Researcher: The target is an HTH TetR-type domain-containing protein from Alteromonas: MHNKEKIVAAATALFEESGLEALSVRTVAQRAGLSTIGIYSHFKGKQGLLNALYIKGCELLLNEIEGVTGKTDSDKILEASERLLDFSVSHGAYYRLVFNPTAHECIPSEEAATAFNQITHKLSSLTLPIHKKFPTPEKGSASASHILALIHGFVSLNDTGIFAYNSSASESRSDGQKTSYSLPWKDRALQAIRLHVYAIAATQ

The starting binder is a nanobody, numbered sequentially rather than by an antibody scheme: EVQLVESGGGLVQAGESLRLSCAASGSISSFSQMGWYRQPPGKQREGVAAIASNGRIIYAESVKGRFAISKANAKNTVYLQMNSLRPEDTAVYYCKVLLFFVFYWGQGTQVTVSS

A model of the two together, with the target as the first chain:
């Protein structure tokens, strides 16, 4: 494994274990078995490490929405939306870094911004076909931004605990098993997204 | 479409100050993130400072204490006050914004700091 890959793996492990507060050039160097000078030969300090994690988060997100197999245009959007909602739970630290980098002291690089734009471009390609009568790139990207806003709104509100009163808490109620697939807040998000998608299709 | 226009670059002596402005066109009322980036000669573009719509600010370590980012929300304009300039601050400075989940770049303004 090359040193650049070792550094990214170490940063990833620290990030996933302890979040961004544990992440520093020193802690990553210690984990990778390298000097801090060795880190700087591959990355520009903490910003470089944060951007590597940001780009990795974008790649993981893009893989989720590239894998959709739904039968209809609407089904593909709903499948992609569910996968993004699930990602916010299973890869929550990546989700929060990607969608709110300034809260995590990340200034997205040119490469990071390009990676993020690929996510929105892919979602636009999924939303464009529901504008059957007069499909334009602008309509596709507007619909994609609306769906991302709905997803992010529900994720952000869930992070505040506002949905706890409506949560079944089934993960802790009966047998301690956790499930991310039928959370009450996620069902509310998908319902809102479904209504939005159907409204667009019905007005064509 | 977002159009970004940087201004305020130029040639200055080490130790002097410059203020950069980035104005966005269109009918938009605010951006979720605005920032300044720079590309030194022969190097990759790097982040300098960013400000979120809620006023949260971050700086690159190399400019902390010397540079100050601010914005005027009503004008969709972000500013970069650059004090105590050094020859290594010589770069093309770019504005970047995040709007509707897409990043947009300006065309850049040259800052040259002579020793």

Where do they meet?

Modeller: Every structure and binding effect here is computed, not measured. The binder's CDR3 lies against target helices bearing Phe99, Phe116, Thr120 and Leu148. CDR2 covers the target's Thr102 to Ile107, and the framework reaches its Lys44, Pro108 and Glu110.

Researcher: The first round makes Tyr59Leu in the binder's CDR2. Is predicted binding stronger or weaker?

Modeller: Neither; about equal. Tyr59 only grazes the target's Ile107, and leucine makes no lasting contact, so there seems little to lose. Tyr59 stays.

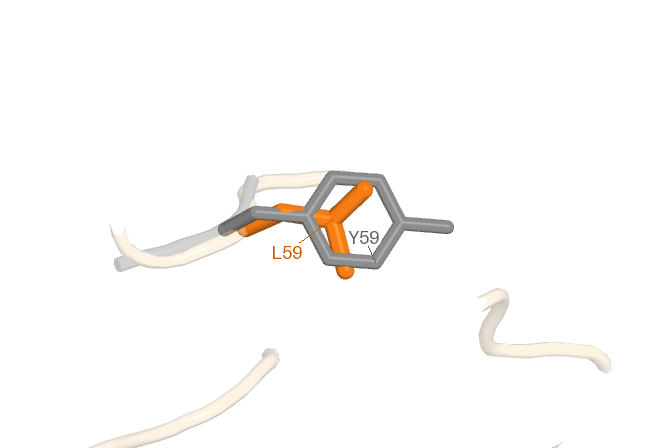
Tyr59Leu, with the old side chain gray and the new one orange; target residues, blue in close-ups, are too distant to appear. Only one of the repeated predictions is pictured each time, with dashes for its possible hydrogen bonds; the text follows the consensus of the predictions, so the two can differ.

Researcher: True or false: Arg56Tyr in CDR2 with Phe101Tyr in CDR3 makes a weaker binder.

Modeller: True, it is predicted to be far weaker. The binder's Arg56 rests on the target's Thr102 and Ala103, while its Phe101 nestles among Phe99, Phe116, Ser145, Leu148 and Ala149. The variant has no reliable placement. A hydroxyl may suit that largely nonpolar pocket poorly, but either substitution could be responsible.

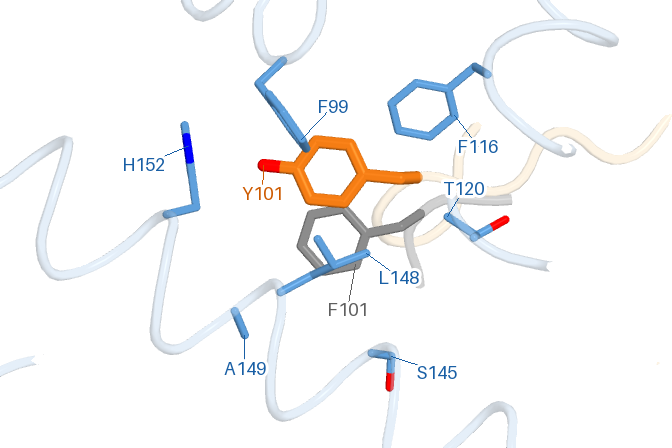
Phe101Tyr, overlaid on the earlier design's pose, near target Phe99, Phe116 and Leu148.

Researcher: Would Phe101Leu with Phe103Ile count as affinity maturation?

Modeller: No, predicted affinity erodes sharply, and no convincing pose emerges. The binder's Phe103 ordinarily lies against the target's Pro108, Ala113 and Phe116. Smaller aliphatic side chains probably cover less surface than the rings, though their separate effects are unclear.

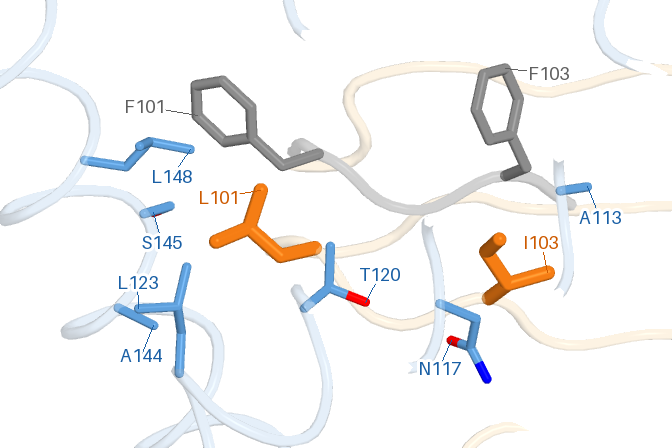
Phe101Leu and Phe103Ile near target Ala113, Asn117, Thr120 and Leu148.

Researcher: Is the Ile57Ala variant, in CDR2, a stronger binder?

Modeller: Yes, far stronger in the prediction, and it becomes the best design so far. Neither side chain keeps contact with the target. Elsewhere, the binder's Val102 settles against the target's Thr120. The effect may be indirect; the contacts don't explain its size.

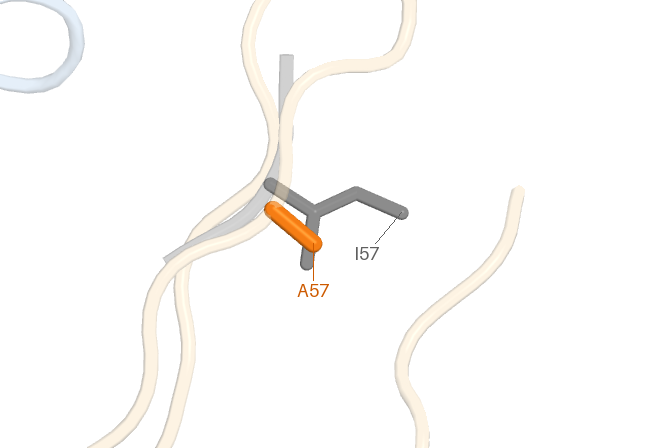
Ile57Ala, with no target residue near enough to draw.

Researcher: On top of that, does Gln33Glu in CDR1 damage the interface?

Modeller: No, predicted binding benefits, so Glu33 joins the best design so far. Glutamine leans on the target's Pro101, whereas glutamate hydrogen-bonds to its Thr102. A carboxylate is a good acceptor, which plausibly explains the gain.

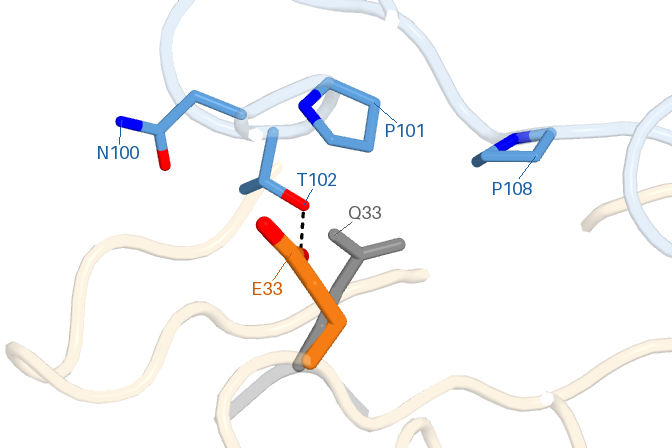
Gln33Glu beside target Pro101 and Thr102.

Researcher: Would ordering Phe101Leu by itself give me a better binder than I have now?

Modeller: No, expect a much worse one. Phenylalanine's pocket contacts and its backbone hydrogen bond to the target's Thr120 give way to an uncertain pose. This substitution alone suffices for the loss, suggesting that hydrophobicity without the ring isn't enough.

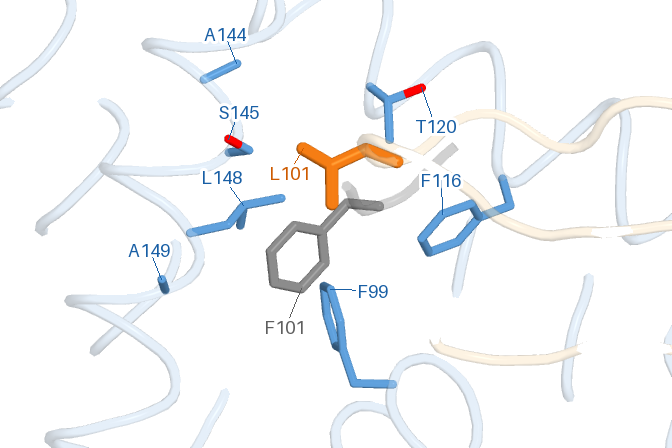
Phe101Leu amid target Phe99, Phe116, Leu148 and Ala149.

Researcher: And Phe101Met: stronger or weaker?

Modeller: Far weaker, as modelled. Methionine reaches the target's Phe116, Thr120 and Leu148, but loses Phe99, Ser145, Ala149 and the backbone hydrogen bond. A flexible chain apparently cannot fill the pocket as a flat ring does. Phe101 stays.

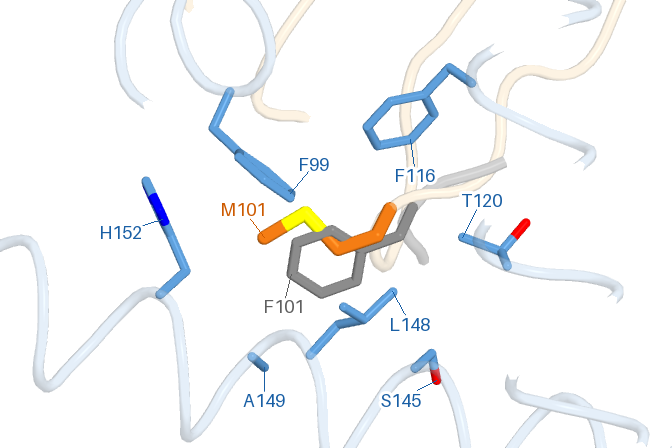
Phe101Met amid target Phe99, Phe116, Thr120 and Leu148.

Researcher: True or false: Arg56Lys with Val102Glu, in CDR3, weakens binding.

Modeller: True, predicted binding drops steeply. In the best design so far, Arg56 forms a salt bridge with the target's Glu105. Lysine keeps it and adds a hydrogen bond to Ala103's backbone. The binder's Glu102 trades valine's contact with the target's Thr120 for Asn117 and His121, hydrogen-bonding to the latter. Partly burying that charge may be costly, but this round cannot separate the substitutions. Neither is kept.

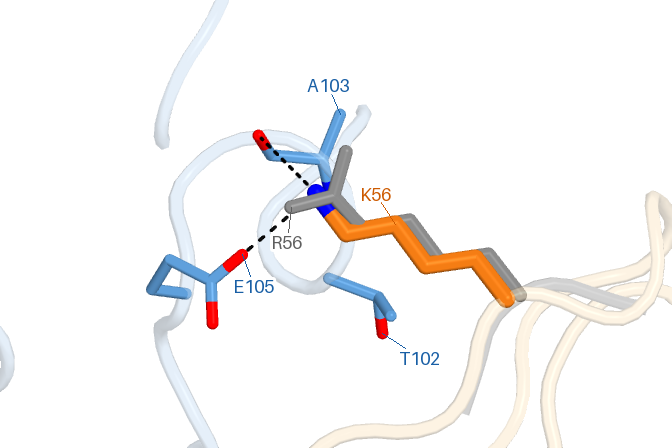
Arg56Lys near target Thr102, Ala103 and Glu105.

Researcher: Does Ala52Arg in CDR2 mature affinity?

Modeller: No, computed affinity falls a long way. Alanine sits against the target's Thr102, and arginine touches Ala103 too. Extra contact need not help: a bulky cation with no salt bridge may crowd a spot suited to a methyl group.

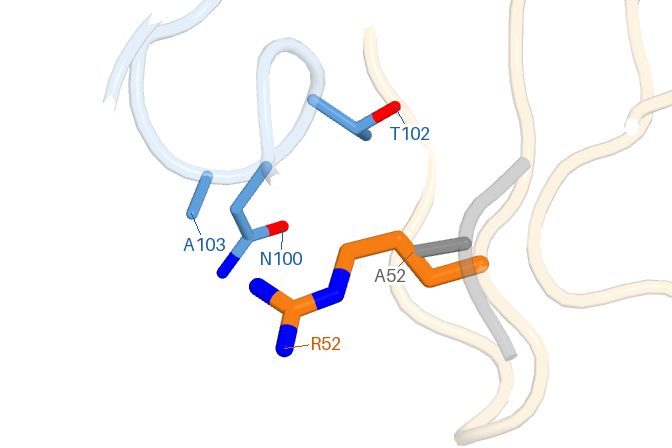
Ala52Arg beside target Asn100, Thr102 and Ala103.

Researcher: Does the Glu33Gly variant bind more strongly?

Modeller: No, it is predicted to be weaker. Glycine loses the hydrogen bond to the target's Thr102 and supplies no replacement contact, supporting the idea that glutamate's bond matters. Glu33 stays.

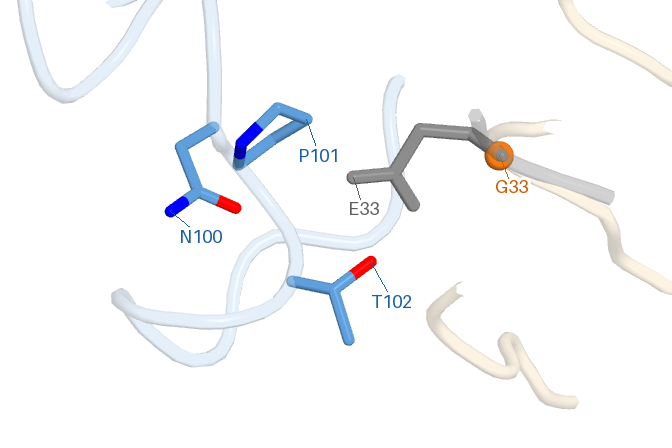
Glu33Gly near target Pro101 and Thr102.

Researcher: Can you tell me whether Phe100Arg in CDR3 harms the interface?

Modeller: Yes, predicted binding suffers badly. Phenylalanine just brushes the target's Thr120 and Ser145, while arginine presses against Ser145. Those contacts don't account for the loss, though a full positive charge beside the nonpolar pocket might.

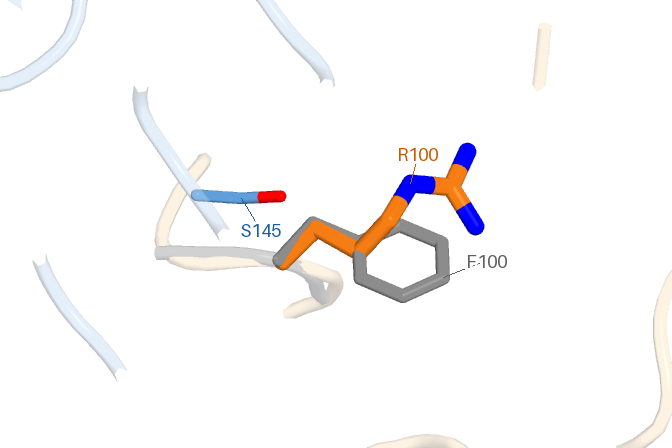
Phe100Arg beside target Ser145.

Researcher: Would ordering Val102Thr get me a better binder?

Modeller: No, a computationally equivalent one. Valine's contact with the target's Thr120 gives way to glancing contacts with Phe116, Asn117 and Thr120. Threonine is similarly sized, branched and uncharged, which probably makes it tolerable. Val102 stays.

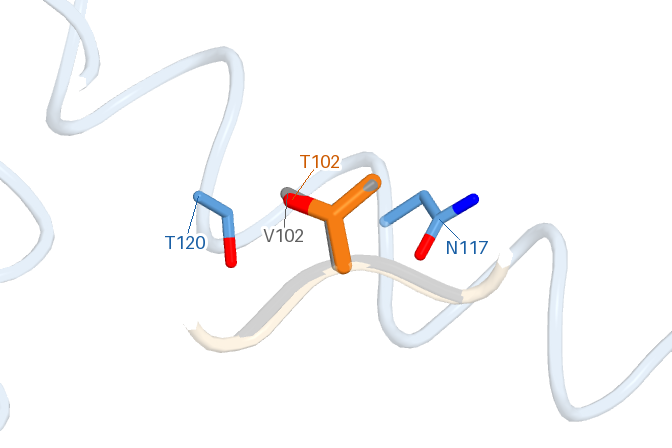
Val102Thr near target Asn117 and Thr120.

Researcher: Pick the word for Arg56Lys with Phe100His: stronger or weaker?

Modeller: Stronger, by prediction, and both enter the best design so far. Lys56 preserves the salt bridge to the target's Glu105, adding contact with Thr102 and a hydrogen bond to Ala103's backbone. His100, like phenylalanine, only skims the target's Thr120 and Ser145. Neither can claim the credit alone, but lysine's presence here points to Val102Glu as the likelier cause of the earlier loss.

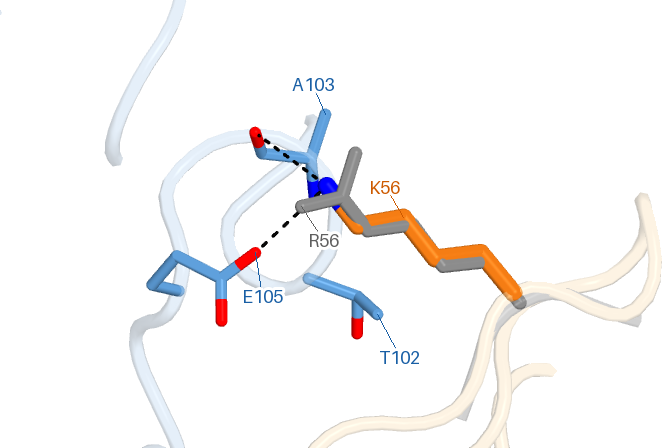
Arg56Lys alongside target Thr102, Ala103 and Glu105.

Researcher: True or false: adding Ile58Val in CDR2 weakens the binder.

Modeller: False; modelled binding barely shifts. Valine retains the target's Thr102, Glu105 and Ile107 but loses Cys106, while the binder's Lys56 gains packing against Ala103. The shorter side chain seems to cover enough. Ile58 stays.

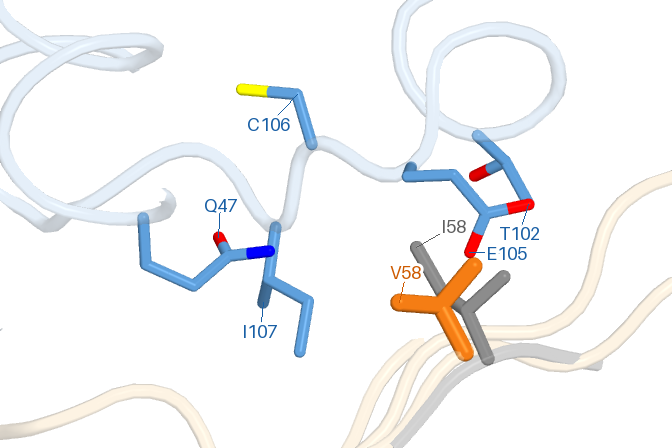
Ile58Val near target Thr102, Glu105, Cys106 and Ile107.

Researcher: Would Phe103Arg in CDR3 be an affinity-maturing change?

Modeller: No, it severely erodes predicted affinity. Arginine hydrogen-bonds to the target's Tyr54, but gives up packing on Ala113 and Phe116 and the backbone bond to Asn117. The binder's Lys96 and Phe101 also lose hydrogen bonds, to Pro108 and Thr120 respectively, and its Leu98 leaves Phe116. The ring probably helps seat the whole loop.

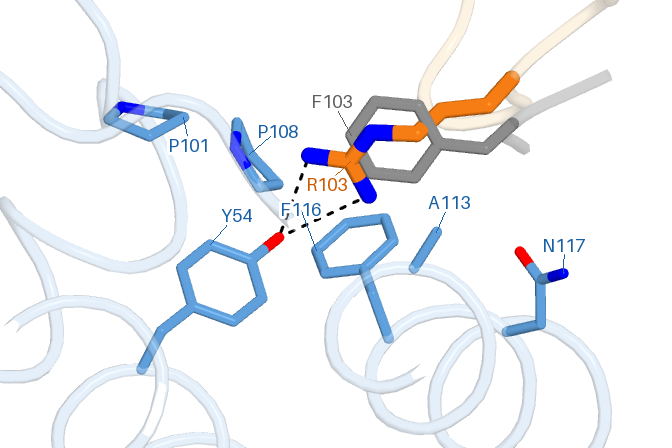
Phe103Arg near target Tyr54, Ala113, Phe116 and Asn117.

Researcher: Which design is best overall?

Modeller: The one carrying Gln33Glu, Arg56Lys, Ile57Ala and Phe100His: EVQLVESGGGLVQAGESLRLSCAASGSISSFSEMGWYRQPPGKQREGVAAIASNGKAIYAESVKGRFAISKANAKNTVYLQMNSLRPEDTAVYYCKVLLHFVFYWGQGTQVTVSS

It is predicted to bind far better than the start, with a confidently modelled interface.

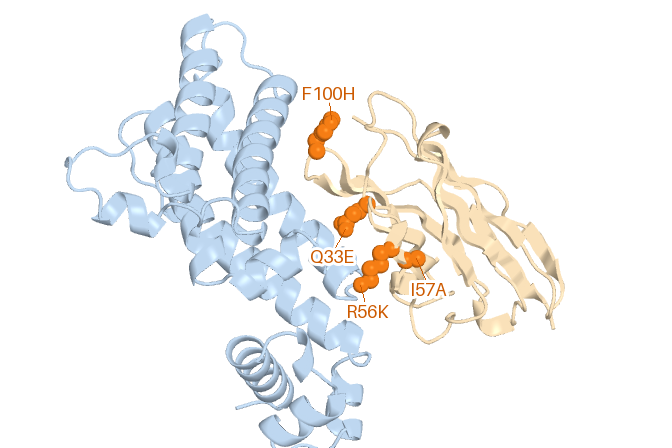
The final complex, target pale blue and binder pale orange, with side chains that differ from the start as orange spheres.

Researcher: So what does this target want from a binder?

Modeller: The predictions favor phenylalanine at binder positions 101 and 103, around the target's Phe116, with backbone hydrogen bonds to Thr120 and Asn117. Along the target's Thr102 to Ile107, they favor a small residue at binder position 52, a cation at 56 facing Glu105, and isoleucine or valine at 58. Glutamate is preferred at 33, although its bond to Thr102 does not show in the final model. So is alanine at 57, away from the target. Position 102 accepts valine or threonine, and histidine at 100 does well paired with Lys56.

The binder's Tyr37 and Lys96 hydrogen-bond to the backbone of the target's Pro108, and its Arg45 and Glu46 pair with Glu110 and Lys44, though no round tests these. The predictions argue against replacing Phe101 or Phe103, against arginine at 52 or 100 and glycine at 33, and probably against glutamate at 102.